Designing a minibinder for a DUF504 domain-containing protein

A surface that mixes nonpolar side chains, charges and exposed backbone poses a chemical problem: a binder has to cover the greasy parts while compensating any polar groups it takes out of water. Our target, a DUF504 domain-containing protein from Thermoplasmata, presents such a surface. Every structure and outcome here is computed, and none is measured.

The target sequence is: MTVKLLMKTVSLLNKLKWDSRYDFSKVRVWYVSRGEPDDMVFVDGDDIHVIGRAFLETARGYVPHHRIVKIEYEGQEIFRLSS

The starting binder, a helical protein of 83 residues, is: GPRALVRRIYSLAEEIAKGPNPYIYDIFLDYSEKYLPLIKTEEGLEKIVEAAEKIAKMRNVEEAGEVLMEAFEEAQDIEEAAQ

Predicted structure:
Amino acid sequence: MTVKLLMKTVSLLNKLKWDSRYDFSKVRVWYVSRGEPDDMVFVDGDDIHVIGRAFLETARGYVPHHRIVKIEYEGQEIFRLSS
Amino acid sequence: GPRALVRRIYSLAEEIAKGPNPYIYDIFLDYSEKYLPLIKTEEGLEKIVEAAEKIAKMRNVEEAGEVLMEAFEEAQDIEEAAQ
């Protein structure tokens, strides 16, 4: 996965947060926990406080963008990163 | 050459680890584990050394993340151009 692909996820998340056509609370970001590659966890848009350049600041801590597997909107997969 | 630059990066990682903000070290390690093995050229590795030198003097994790991501993006561009 290239760093440029990670920048696309940042752009998509910012679009979902700030574009009035979307409700960010309907966003779910799935990622892999460090040290447990079979364990996917998620954070919902209401718990994403800052969309940083290298990581998300969330209620559960920092999530580096390269750990993101997929992004869902209203339960539908809208973006998937190859991992 | 490239081996000397890699040794320099590991030395800088130790300096970052001793810094005032442990989250900067966490983000630096997380991204380096994923992306540093992909950077083979001297020019690409020099971008990472320069970023690590800046990050070692920083206290703000968001600013460090910006420096880190810019460096890896530039290094990957250099690697792709060298193909």
């Amino acid at each position: 996965m290239t760093v440029k692909l990670l920048m696309k996820t940042v752009s998509l998340l910012n679009k979902l947060k700030w574009d009035s056509r979307y409700d960010f609370s309907k966003v779910r970001v799935w990622y892999v926990s460090r040290g447990e590659p079979d364990d996917m966890v998620f954070v919902d848009g209401d718990d994403i406080h800052v969309i940083g350049r290298a990581f998300l600041e969330t209620a559960r801590g920092y999530v580096p963008h390269h750990r993101i597997v997929k992004i869902e909107y209203e339960g539908q997969e809208i973006f998937r990163l190859s991992s | 050459g490239p081996r000397a630059l890699v040794r320099r990066i590991y030395s800088l990682a130790e300096e970052i680890a001793k810094g005032p903000n442990p989250y900067i070290y966490d983000i630096f390690l997380d991204y380096s584990e994923k992306y540093l093995p992909l950077i083979k050229t001297e020019e690409g590795l020099e971008k990472i050394v320069e970023a690590a030198e800046k990050i070692a003097k920083m206290r703000n994790v968001e600013e460090a993340g910006e420096v880190l991501m810019e460096a890896f993006e530039e290094a990957q561009d250099i690697e792709e151009a060298a193909q």

Each candidate is made from, and compared with, the best design so far, called the parent sequence.

We begin with E73L and Q76E in binder helix 4. The starting design has no reliable placement on the target, so the old residues have no contacts to describe. Once these replacements are in the sequence, predicted affinity is far higher. L73 rests against target V3, K4 and M7, while E76 touches target T2 and V3, hydrogen-bonds to the V3 backbone and forms a salt bridge with K4. Nonpolar burial and charge pairing may both contribute. This candidate becomes the parent sequence.

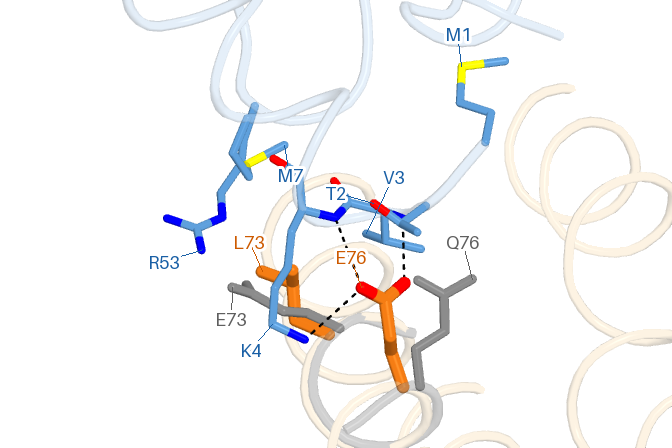
E73L and Q76E are shown with target M1, T2, V3, K4, M7 and R53, with old side chains gray, new ones orange and target residues blue. Each close-up shows one of several predicted models, with close polar atoms joined by dashes; only those that persist from model to model count as bonds in the text.

E70D shortens a helix 4 glutamate that pairs with target R53. It seems that this replacement is inconsequential for predicted binding, and the parent sequence stays. D70 makes the same salt bridge, suggesting that either side chain length reaches the arginine.

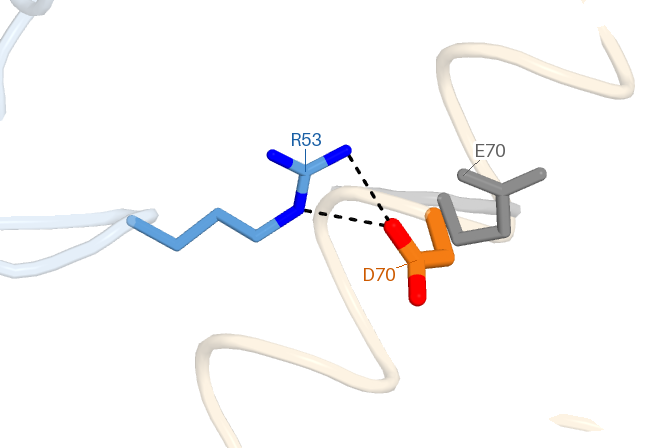
E70D is shown beside target R53.

The next candidate combines Y31F in helix 2 with E62L in helix 4. Y31 contacts target L6, A54, P64 and H66 and hydrogen-bonds to the backbone of A54 and H65, while E62 lies against the like-charged target E57. Modelled affinity turns out far lower. F31 touches target V3, L6 and H66 but lacks the hydroxyl for those bonds, and L62 meets target F55, E57 and Y62. Other contacts shift too, with binder D30 leaving target P64. The missing hydrogen bonds are a plausible cause, though E62L may share the cost.

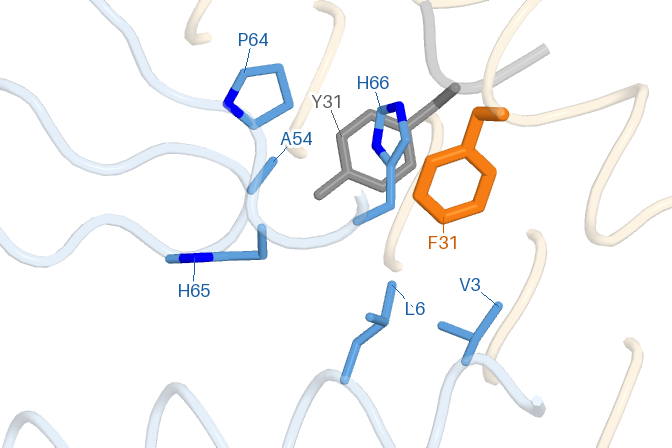
Y31F is shown among target V3, L6, A54, P64, H65 and H66.

F72A and L73F alter neighbors in helix 4, where F72 touches target V3 and L73 covers target V3, K4 and M7. With both in place, affinity is expected to be much lower. The binder no longer has a dependable placement. Alanine may be too small at one position, or phenylalanine too bulky at the other.

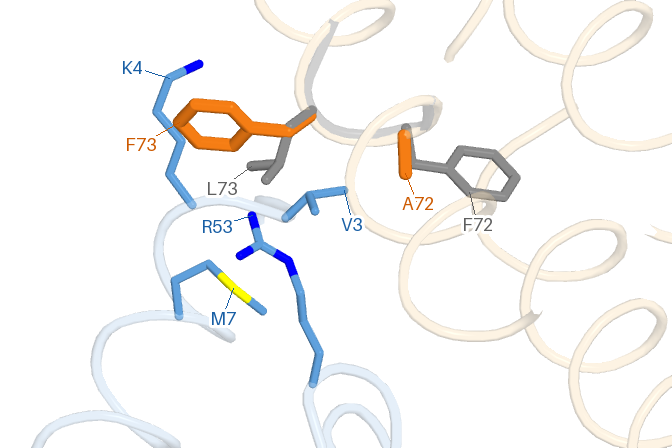
F72A and L73F are laid onto the parent sequence's pose, near target V3, K4, M7 and R53.

E76R reverses the charge of the binder residue that engages target K4 and the backbone of V3. This replacement appears strongly unfavorable to predicted binding. No trustworthy arrangement of the complex emerges, probably because arginine repels the lysine and cannot accept a hydrogen bond from a backbone amide.

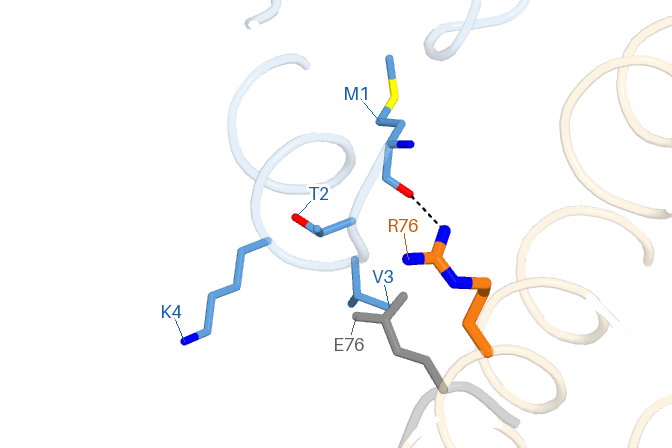
E76R is shown with target M1, T2, V3 and K4.

L73E and E76D change the two binder residues that together cover target T2, V3, K4 and M7. Computed affinity comes out far lower, and the binding geometry becomes uncertain. Glutamate at 73 would put a charge against nonpolar side chains, and aspartate at 76 may fall short of its partners, but the two effects cannot be separated.

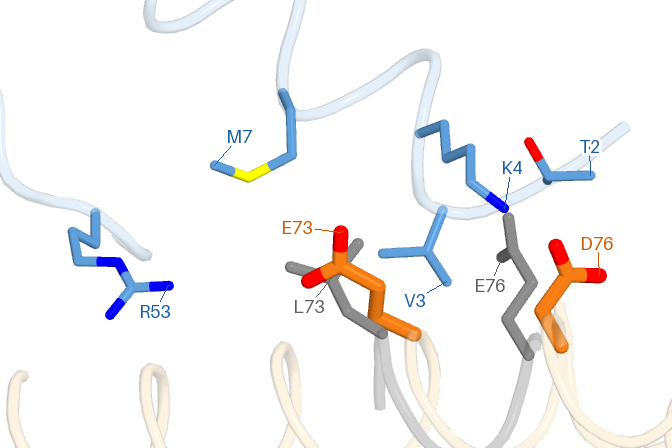
L73E and E76D are shown with target T2, V3, K4, M7 and R53.

Y23A and L29S both lie in helix 2. Y23 leans on target Y62, whereas L29 has no lasting target contact. Once the pair is introduced, predicted affinity is higher. A23 still meets Y62, and S29 just grazes target R34. These contacts do not explain the gain or show which replacement supplies it. Both are carried into the new parent sequence.

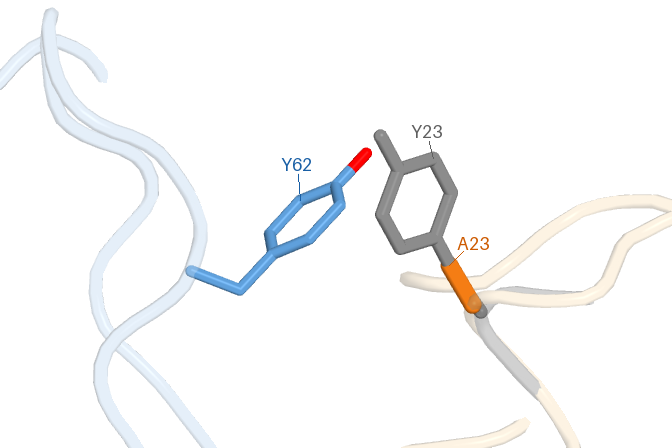
Y23A is shown beside target Y62.

A23E changes that alanine next to target Y62, and comes with E53K, at a helix 3 position that makes no consistent target contact. The pair seems very unfavorable to modelled binding. The binder cannot be placed with confidence. A carboxylate may sit poorly against the aromatic ring, or the charge reversal may disturb the binder itself.

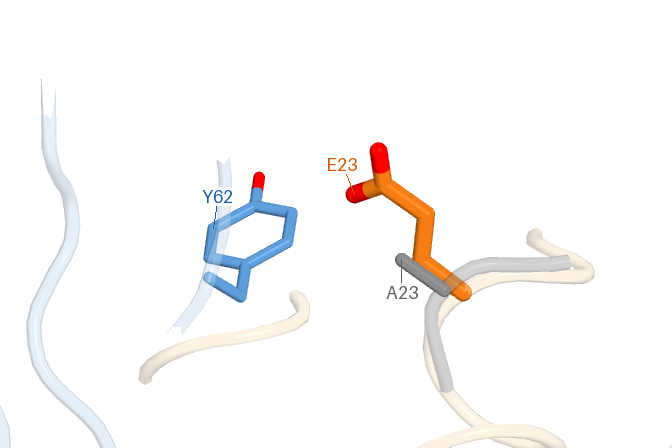
A23E is laid onto the parent sequence's pose, beside target Y62.

Y31L replaces the binder tyrosine that lies among target L6, A54, P64 and H66 and bonds to the backbone of A54 and H65. Predicted affinity following this single replacement is far lower, with no reliable complex. Leucine, like phenylalanine, lacks the hydroxyl, which supports the inference that nonpolar bulk alone is insufficient here.

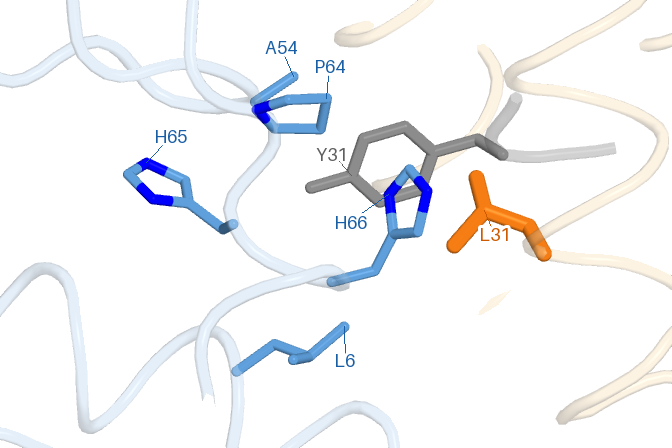
Y31L is shown among target L6, A54, P64, H65 and H66.

F72L exchanges the helix 4 ring that touches target V3 for a branched side chain. With this replacement, affinity is expected to be far higher. L72 keeps the contact with V3, and binder Y35 gains a hydrogen bond to the backbone of target M1. Leucine may let the target's N-terminus settle more snugly while still supplying bulk that alanine lacks. This candidate is now the parent sequence.

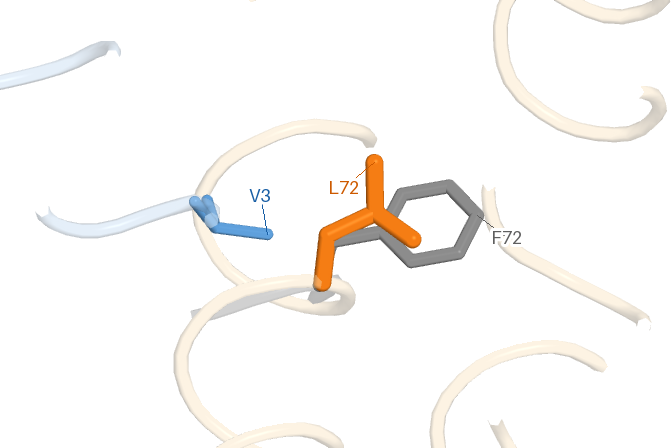
F72L is shown beside target V3.

S29N and Y35E return us to helix 2. S29 only brushes target R34, while Y35 bonds to the target M1 backbone and contacts V3, L6 and H66. Together the replacements appear highly unfavorable to computed binding. The binder's position is no longer well defined. Trading an aromatic ring for a charge beside nonpolar residues is the likelier cause, although S29N is not tested alone.

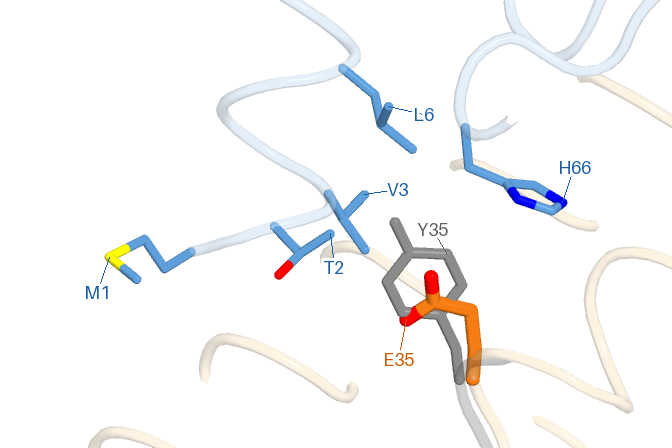
Y35E is shown with target M1, T2, V3, L6 and H66.

Y35L changes the same tyrosine, and is paired with E66Q, at a helix 4 residue lying against target R53. Modelled affinity proves much lower. L35 scarcely reaches target V3 and L6, Q66 stays against R53, and binder E62 loses contact with target E57. Leucine may be too short to do the tyrosine's work, but this pair alone cannot establish that.

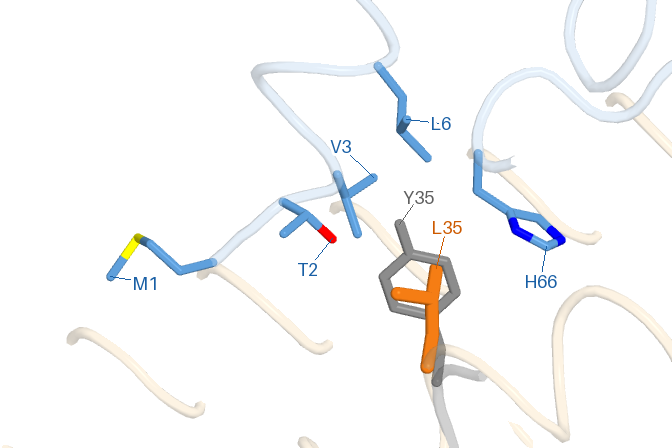
Y35L is shown with target M1, T2, V3, L6 and H66.

E76G removes a binder side chain that now touches target T2 and V3, bonds to the backbone of both V3 and K4, and pairs with the charge of K4. Once glycine is in place, predicted affinity is far lower. G76 holds no persistent target contact, and binder Y35 loses its bond to target M1. As with arginine, the likely problem is the absence of a well-placed carboxylate at the start of the target helix.

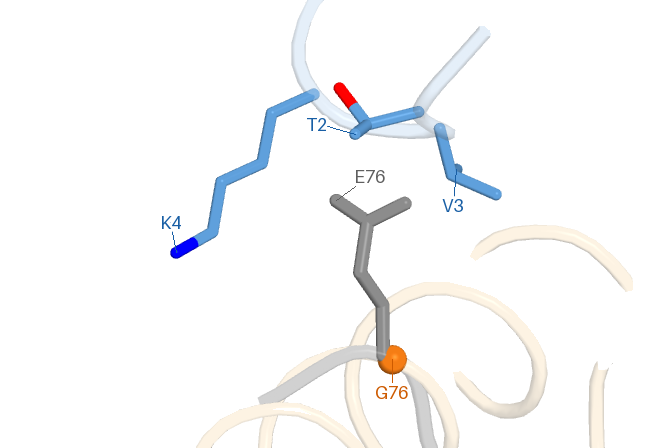
E76G is shown with target T2, V3 and K4.

G65W and L73F enlarge two helix 4 residues. G65 lightly touches target A54 and F55, and L73 sits on target V3, K4 and M7. The combination seems strongly unfavorable to predicted binding and gives no dependable placement. Either ring could crowd the interface. Both candidates containing L73F fare badly, but neither isolates it.

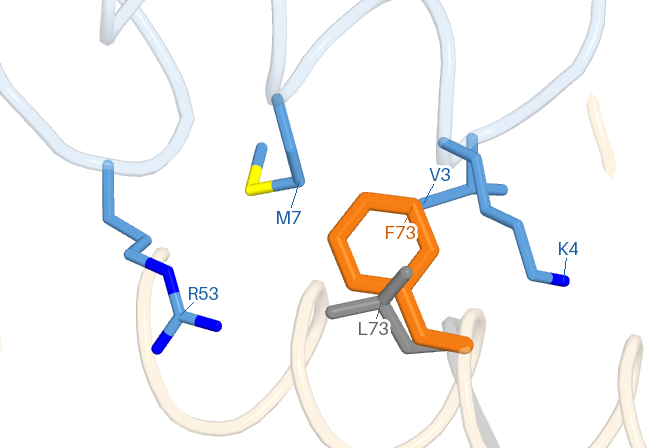
L73F is laid onto the parent sequence's pose, near target V3, K4, M7 and R53.

Y35L now appears alone, replacing the tyrosine that reaches target M1, V3, L6 and H66. Computed affinity turns out far lower. Again L35 makes only glancing contact with V3 and L6, the bond to M1 is gone, and binder E62 leaves target E57. Y35L is therefore enough for a large loss without E66Q, probably because the site uses both the tyrosine's reach and its hydroxyl.

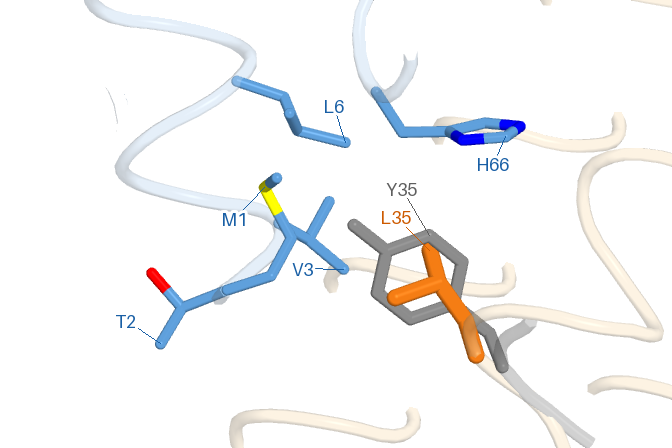
Y35L is shown near target M1, T2, V3, L6 and H66.

D30N and E66Y each remove a negative charge from the binder. D30, in helix 2, touches target P64, hydrogen-bonds to H66 and forms a salt bridge with R67, while E66 contacts target R53. With both replacements present, affinity is expected to be much lower. N30 keeps P64 and H66 but loses the salt bridge, and Y66 remains against R53. Elsewhere, binder Y35 shifts its hydrogen bond from target M1 to T2, and binder E62 and E76 lose contact with target E57 and T2, respectively. The lost charge pair may be responsible, as may the added bulk at 66.

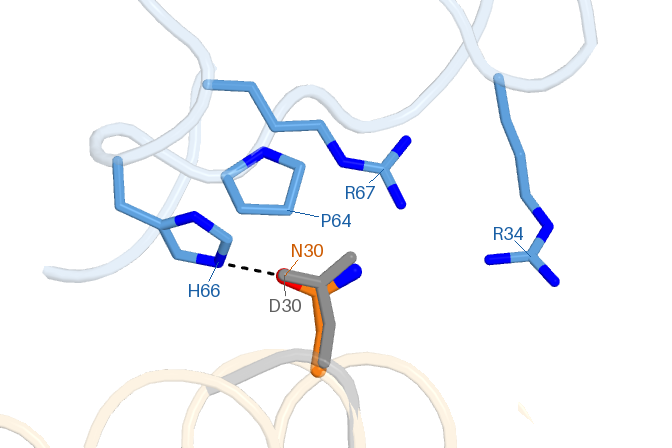
D30N is shown with target R34, P64, H66 and R67.

The best design overall carries Y23A, L29S, F72L, E73L and Q76E. It has a confidently modelled interface and is predicted to bind far better than the start.

Its sequence is: GPRALVRRIYSLAEEIAKGPNPAIYDIFSDYSEKYLPLIKTEEGLEKIVEAAEKIAKMRNVEEAGEVLMEALLEAEDIEEAAQ

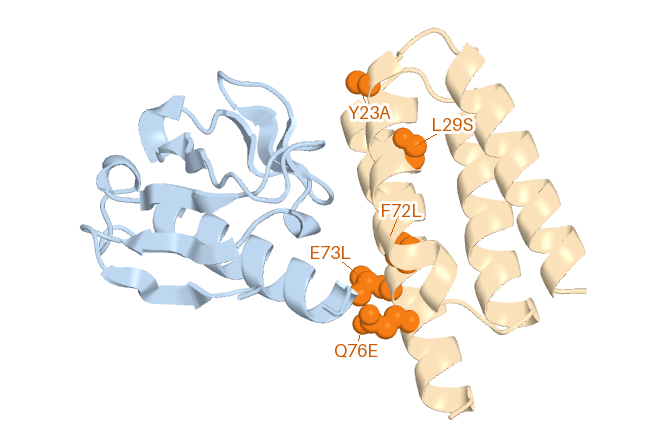
The whole complex is shown with the target pale blue, the binder pale orange and the side chains that differ from the start as orange spheres.

For this target, the predictions favor an interface carried by binder helices 2 and 4. On helix 4, they favor leucines at 72 and 73 over the patch around target V3 and M7, and glutamate at 76 to engage target K4 and the nearby backbone. Binder M69 extends the nonpolar cover, and D77 and E80 add salt bridges to target K4, though these three are not varied. Either acidic residue serves at 70.

On helix 2, the predictions favor tyrosines at 31 and 35, each combining ring packing with hydrogen bonding to the target backbone. Aspartate at 30, facing target R67, and small residues at 23 and 29 are also preferred, on the weaker evidence of paired replacements. The clearest things to avoid are leucine in place of either tyrosine and arginine or glycine at 76. More tentatively, the predictions argue against a negative charge at 23, 35 or 73, alanine at 72, and large rings at 65 or 73.